Mutating a three-helix minibinder against a MarR family regulator

The starting design was a 72-residue minibinder with three helices, modelled against a DNA-binding transcriptional regulator of the MarR family from Clostridia. Every structure and change in binding described here was computed, and none was measured.

Target: MSAWLDRLEEVFNQVARRLHAELDHHLMEGLTGSQFIVLMRIFRRGRMSVSEVAGDMRVSLSAITALVDRLHRAGFVERRRDEDDRRVVWLELTPKGEEVVRSCLATRRRVMEKYLGQLPEEDVEQLVRIYEKLLSILIREGAGDAGGRSGHSRGGPEASSEGGRNAPQAE

Starting design: SDASFRLQQAYLTALLKNQAGELTGDEAWKELMDAIMEIKKELKEKGIDTTDFEKEAGQALFLFLFFSKPDQ

Predicted complex (target, then binder):
Amino acid sequence: MSAWLDRLEEVFNQVARRLHAELDHHLMEGLTGSQFIVLMRIFRRGRMSVSEVAGDMRVSLSAITALVDRLHRAGFVERRRDEDDRRVVWLELTPKGEEVVRSCLATRRRVMEKYLGQLPEEDVEQLVRIYEKLLSILIREGAGDAGGRSGHSRGGPEASSEGGRNAPQAE
Amino acid sequence: SDASFRLQQAYLTALLKNQAGELTGDEAWKELMDAIMEIKKELKEKGIDTTDFEKEAGQALFLFLFFSKPDQ
């Protein structure tokens, strides 16, 4: 492994750690990272049962129940029993919970603009070009896995070779 | 460390495949979480403390949610 690959890994880790700290700092007071993660998962899915959250987070039902109780008391989630299977308890975000998630997501763009805006325009353009090349490689390898093209053993089974072929949204 | 490197790879793979539309947000989340649990299991089997790894994994999951695409 070349020394520049080791250096890239270290720089990536440092950037990720500092970016996490910056985004976490902008969370609402009293909202833990774990609480935010659960709110985001429900937001993305539209709704989740309590059991689904426990499985999704790979934690015990009792741990999730305690976290959900706190979110409910804070007014971020509602509980609703399934009409057909009373053993199922659905979780949905309240309007207050959705507002919190959307506010946090808006902070992401602001944080990225803050740091990218300090780079020379040429450097930002180069960064975008490099990431677009990497994305094209991943699409070609993933399409091969899903569509019968080469690269079928490339990423290992857990990387999932299924995927859409449409381009991702620009960020 | 080896565990940190593998986590970074799993994070980037899941995120970029999601951005490419190859994986939905749920599929990419599952892929990342499965990789995290596998690494954690290996560390435990070797008798290695998992506290630092679990902290790094939580950071990766947090960042994944900020940068992944919403499901359609």
């Amino acid at each position: 492994m070349s020394a520049w690959l080791d250096r890239l890994e270290e720089v990536f880790n440092q950037v990720a750690r500092r970016l996490h700290a910056e985004l976490d700092h902008h969370l609402m007071e009293g909202l833990t990272g774990s609480q935010f993660i659960v709110l985001m998962r429900i937001f993305r899915r539209g709704r989740m049962s309590v059991s689904e959250v426990a499985g999704d987070m790979r934690v015990s039902l009792s741990a999730i129940t305690a976290l959900v109780d706190r979110l409910h008391r804070a007014g971020f989630v509602e509980r609703r029993r399934d009409e057909d299977d009373r053993r199922v308890v659905w979780l949905e975000l309240t309007p207050k919970g959705e507002e919190v998630v959307r506010s946090c997501l808006a902070t992401r763009r602001r944080v990225m603009e803050k740091y990218l805006g300090q780079l020379p325009e040429e450097d930002v353009e180069q960064l975008v070009r490099i990431y677009e090349k990497l994305l094209s490689i991943l699409i070609r390898e993933g399409a091969g896995d899903a569509g019968g093209r080469s690269g079928h053993s490339r990423g290992g089974p857990e990387a999932s070779s299924e995927g859409g072929r449409n381009a991702p949204q620009a960020e | 460390s080896d565990a940190s490197f593998r986590l970074q790879q799993a994070y980037l793979t899941a995120l970029l495949k999601n951005q490419a539309g190859e994986l939905t947000g749920d599929e990419a989340w599952k892929e990342l979480m499965d990789a995290i649990m596998e690494i954690k299991k290996e560390l435990k089997e070797k008798g290695i403390d998992t506290t630092d790894f679990e902290k790094e994994a939580g950071q990766a999951l947090f960042l994944f949610l900020f940068f992944s695409k919403p499901d359609q």

The binder's first helix lay against the target's Phe12, Leu134, Leu135 and Leu138. Its second set Trp29 against the target's Ile37 and Met57, with salt bridges to Arg41, Arg45 and Arg58 nearby. Its third laid Phe62, Leu63, Leu65, Phe66 and Phe67 along a largely hydrophobic surface that included the target's Leu19, Leu23, Phe36 and Met40.

The first step, L12F+D34E, greatly reduced predicted binding. The binder's Leu12 had rested on the target's Phe12, and its Asp34 had paired with the target's Arg58. Both replacements kept the chemistry but added size. The variant could not be placed reliably, so there were no new contacts to explain the loss.

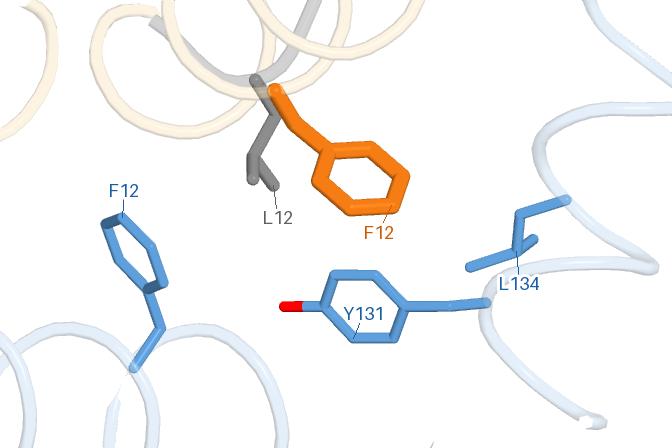
L12F near the target's Phe12, Tyr131 and Leu134, with the old side chain gray, the new one orange and target residues blue. Dashes in these pictures mark polar contacts in a single prediction; the text goes by what most predictions agree on, which may be fewer bonds.

L16F+A20T also gave a far poorer predicted binder. In the first helix, Leu16 had met the target's Leu134 and Leu138, and Ala20 its Leu135. Larger side chains may have crowded this leucine patch, though without a trustworthy pose that remains a guess.

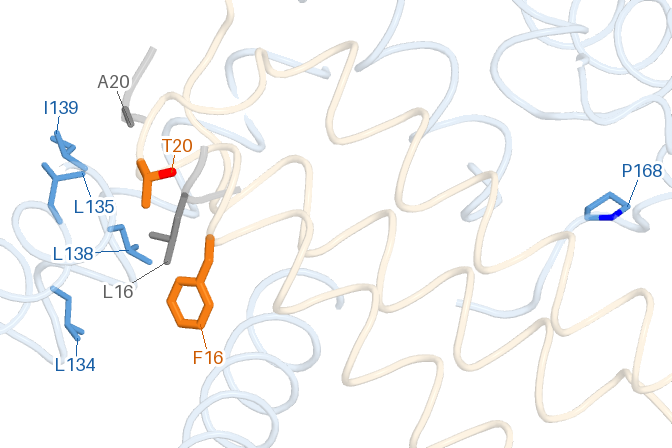
L16F+A20T with the target's Leu134, Leu135, Leu138 and Ile139.

With E56K+G58F, both in the third helix, the modelled interaction got stronger. The binder's Gly58 had only grazed the target's Ile37, whereas Phe58 reached Gly33, Ser34 and Ile37 as the pose shifted. Lys56 brushed the target's Asn13, where glutamate had made no lasting contact. The ring plausibly filled empty space, although its effect was not tested alone. This became the working design.

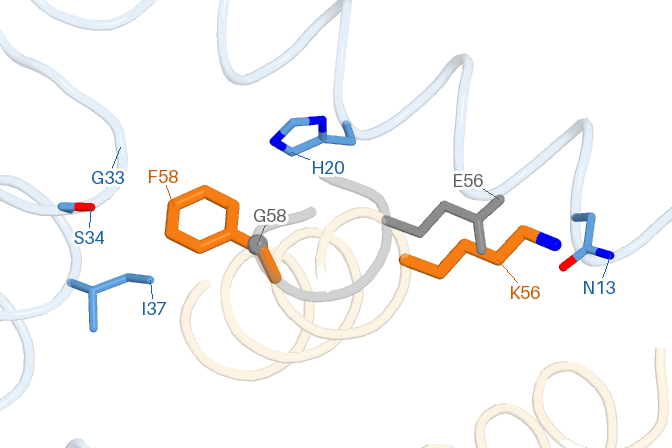
E56K+G58F with the target's Asn13, His20, Gly33, Ser34 and Ile37.

Predicted binding was much weaker after K46Y+L63E. Binder position 46 stayed off the interface, but Leu63 had nestled against the target's Ala16, Leu19 and His20, and glutamate only skimmed His20 and Gln169. The binder moved, and its Ser4 and Gln8 lost hydrogen bonds. A charge is probably a poor match for that mostly nonpolar spot.

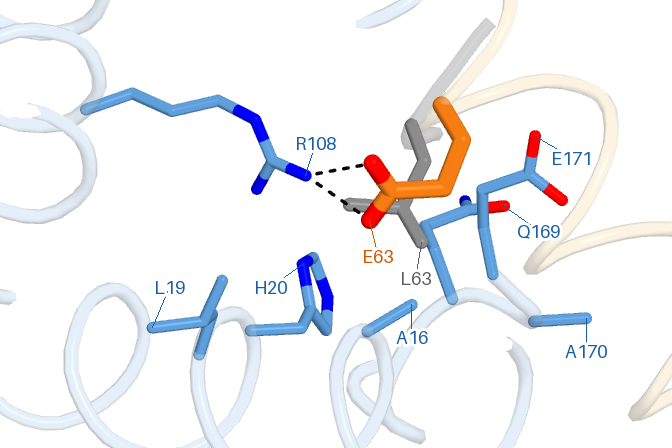
L63E with the target's Ala16, Leu19, His20 and Gln169.

F62T+F67Y reduced predicted binding. The binder's Phe62 had spanned the target's His20, Leu23, Asp24, Leu27, Gly33 and Phe36, of which threonine kept only His20 and Phe36. Tyr67 still met the target's Arg108 and Met112 but left Leu19 and Leu23. Either loss of hydrophobic contact could have mattered.

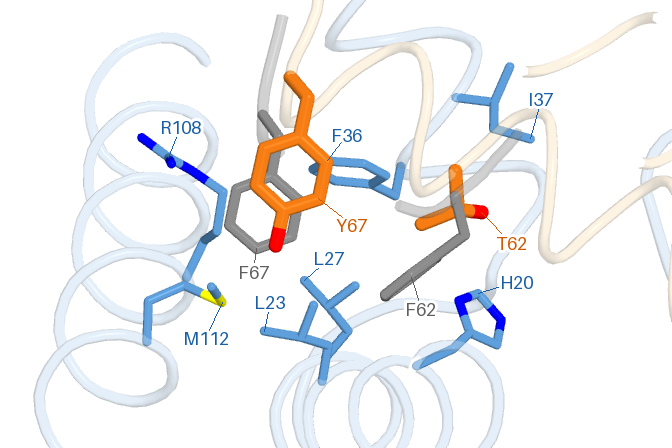
F62T+F67Y with the target's His20, Leu23, Leu27, Phe36, Arg108 and Met112.

The K56E+F66L variant is expected to be a much weaker binder. Restoring Glu56 removed the faint touch on the target's Asn13. Leu66 kept its contact and backbone hydrogen bond with the target's Arg108, but gave up Leu23, Phe36, Cys104 and Leu105. Leucine seems too small to fill the space the ring had occupied, though the charge reversal may have contributed.

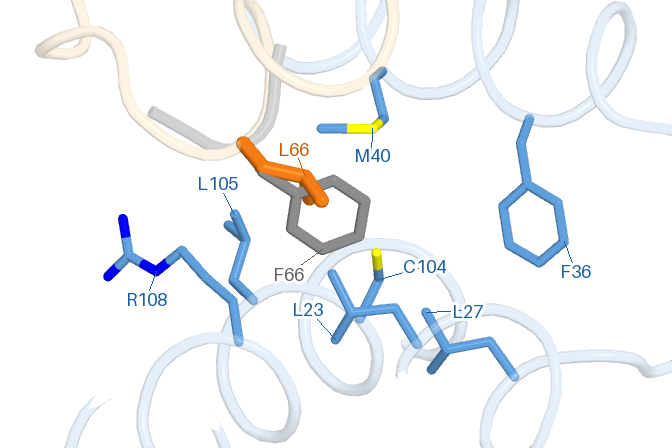
F66L with the target's Leu23, Phe36, Cys104, Leu105 and Arg108.

E22H+Q59N made a poorer predicted binder. His22, in a binder loop, leaned more fully on the target's Ile139 than glutamate had, and Asn59 added a hydrogen bond to Gln59's existing contact with the target's His20. The pose shifted, but these apparent gains do not explain the result.

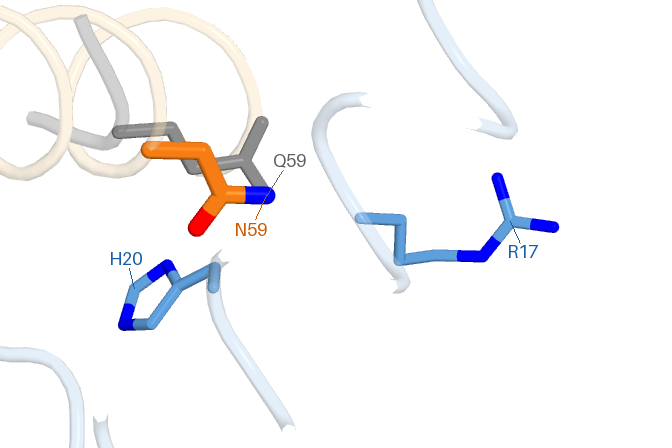
Q59N with the target's Arg17 and His20.

For Y11V+M33D, predicted binding was sharply reduced, and the model found no convincing placement. The binder's Tyr11 had no consistent contact in the working design, while its Met33 lay against the target's Met57 and Arg58. Aspartate might seem a natural partner for arginine, but it probably cannot replace methionine's long nonpolar surface.

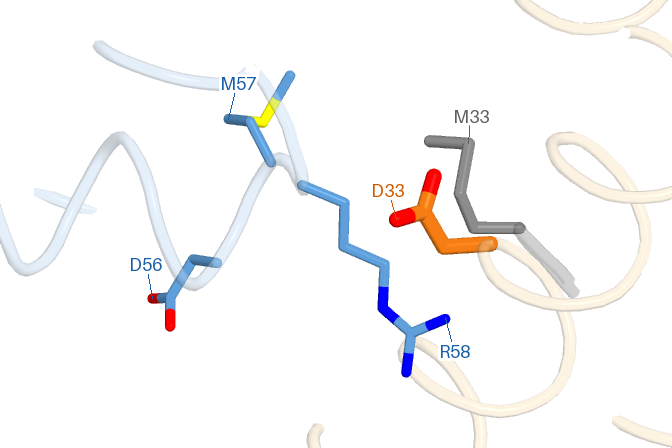
M33D with the target's Asp56, Met57 and Arg58.

The modelled interaction got much weaker with D2Y+L65F. Binder position 2 stayed clear of the target. Leu65 had touched the target's Ile37 and Met40, whereas Phe65 met Met40 and Arg44, keeping the backbone hydrogen bond to Arg44. The binder's Phe62 and Phe67 both lost contacts, suggesting that the extra bulk unseated the third helix.

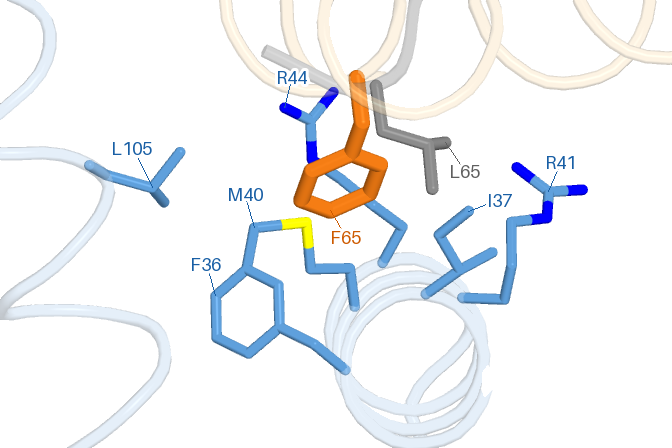
L65F with the target's Phe36, Ile37, Met40 and Arg44.

F5M+L65T improved predicted binding. The binder's Met5 touched the target's Glu9, as phenylalanine had. Thr65 retained leucine's contacts and added the target's Phe36, while the binder's Trp29 traded contact with the target's Asp56 for Met57. A compact side chain at 65 may let the helix settle closer, which would fit the result with phenylalanine, but Met5 could share the credit. Both mutations joined the working design.

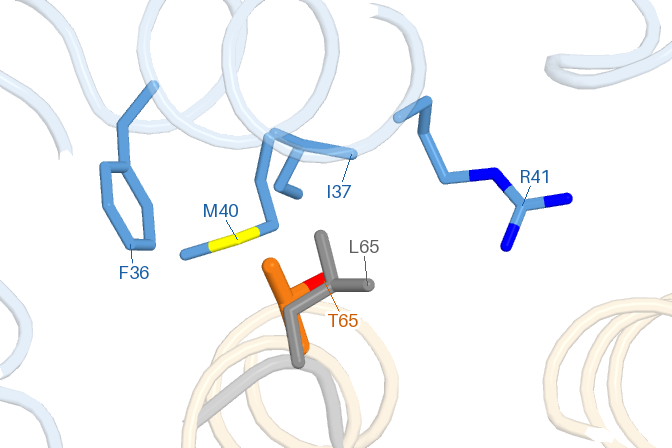
L65T with the target's Phe36, Ile37, Met40 and Arg41.

Y11T+F62V yielded a much poorer predicted binder. The binder's Tyr11, by now resting on the target's Phe12, lost that contact as threonine. Val62 touched the target's His20, Phe36 and Ile37 but not Leu23, Asp24, Leu27 or Gly33. Like threonine earlier, valine appeared too short to cover this site.

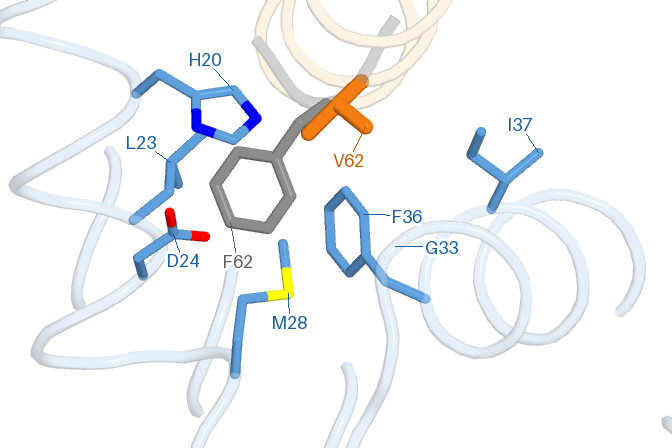
F62V with the target's His20, Leu23, Asp24, Gly33, Phe36 and Ile37.

After D26S+L63K, predicted binding was far weaker, and no dependable pose emerged. Serine removed the charge with which the binder's Asp26 had paired with the target's Arg41 and Arg45. Lysine put a charge where Leu63 had met the target's Ala16, Leu19 and His20. Variants with either charge at 63 had now fared badly, though each carried another mutation.

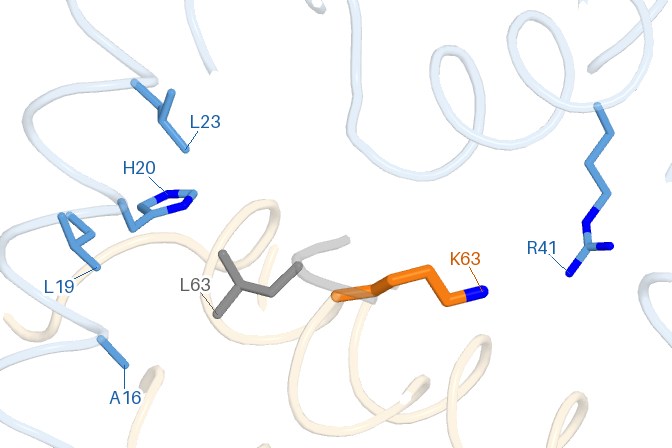
L63K with the target's Ala16, Leu19, His20 and Leu23.

T13R+E22S left predicted binding essentially unchanged. The binder's Arg13 made fuller contact with the target's Leu138 than threonine had, while Ser22 let go of the target's Ile139. The effects may have cancelled, or both may have been small. Neither mutation was kept.

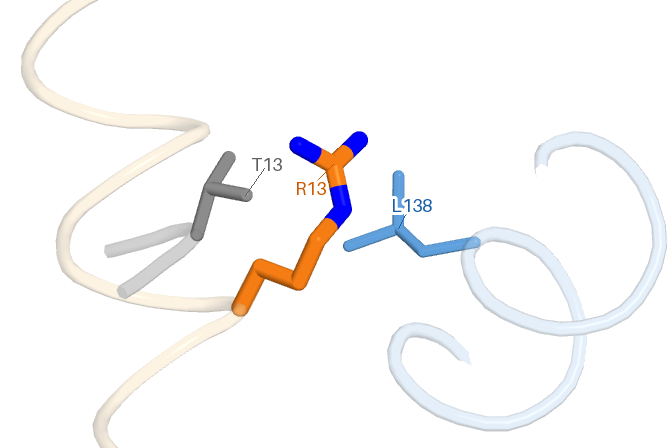
T13R with the target's Leu138.

The N18Q+K44R variant is expected to be a stronger binder. Neither binder position, in the first and second helices respectively, held a contact with the target before or after. The pose shifted, however, bringing the binder's Thr13 and Lys17 against the target's Leu138. Any benefit was presumably indirect, and the contacts do not show how it arose. Both mutations were carried forward.

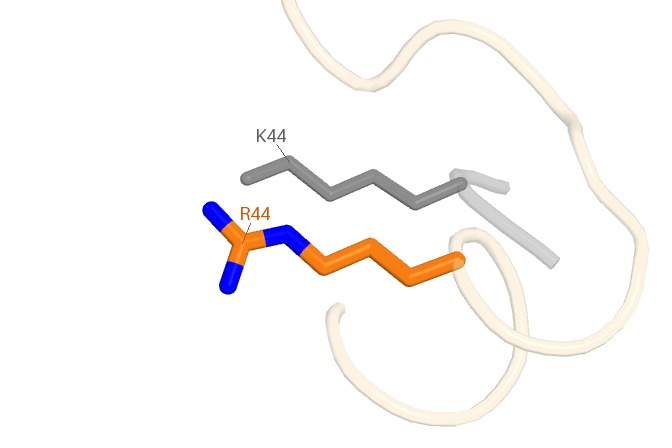
K44R, with no target residue close enough to be drawn.

With F62M+F67Y, the modelled interaction got far weaker. The binder's Met62 met the target's Gly33, Phe36 and Ile37 but abandoned His20, Leu23, Asp24 and Leu27. Tyr67 lost the target's Leu23 and Met112 and only brushed Leu19 and Arg108, and the binder's Ser1 and Ser4 lost hydrogen bonds. A flexible chain may be no substitute for a broad ring at 62, and a hydroxyl may sit badly at 67.

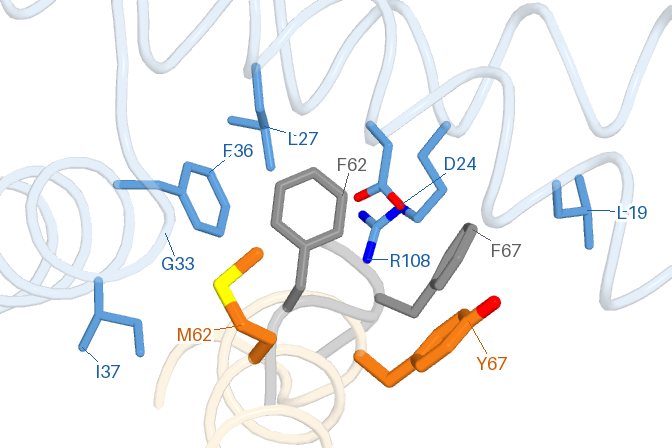
F62M+F67Y with the target's Leu19, Asp24, Leu27, Gly33, Phe36, Ile37 and Arg108.

The best design overall carried F5M+N18Q+K44R+E56K+G58F+L65T. It was a far better predicted binder than the start, with a confidently modelled interface.

Final design: SDASMRLQQAYLTALLKQQAGELTGDEAWKELMDAIMEIKKELREKGIDTTDFEKKAFQALFLFTFFSKPDQ

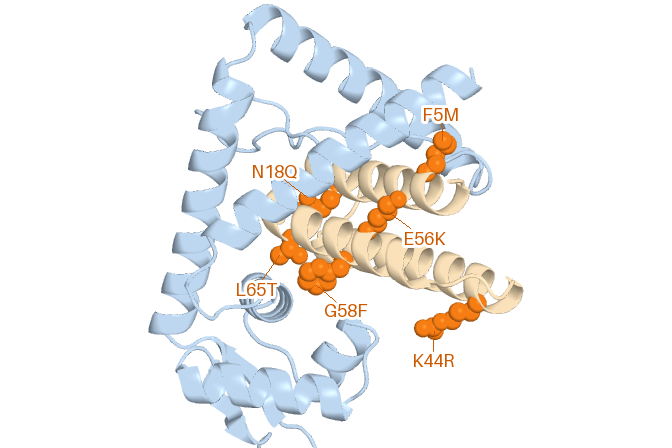
The final complex, with the target pale blue, the binder pale orange and the side chains that differ from the start as orange spheres.

For this target, the predictions favor a largely hydrophobic third helix carrying the interface. That means phenylalanine at binder positions 62, 66 and 67 around the target's Leu23, another at 58 over its Gly33 and Ile37, leucine at 63, and a compact threonine at 65. The best models also kept the second helix's Trp29 and Met33 against the target's Met57, and Asp26 and Asp34 facing its arginines. In the first helix, they kept Ser4 and Gln8 hydrogen bonded to the target's Glu9 and Asn13, and Ala20 beside its Leu135.

The predictions argue against smaller side chains at binder positions 62 and 66, tyrosine at 67, charge at 33 or 63, and extra bulk at 12, 16, 20 or 65. Because every step paired mutations, each of these single-position preferences remains an inference.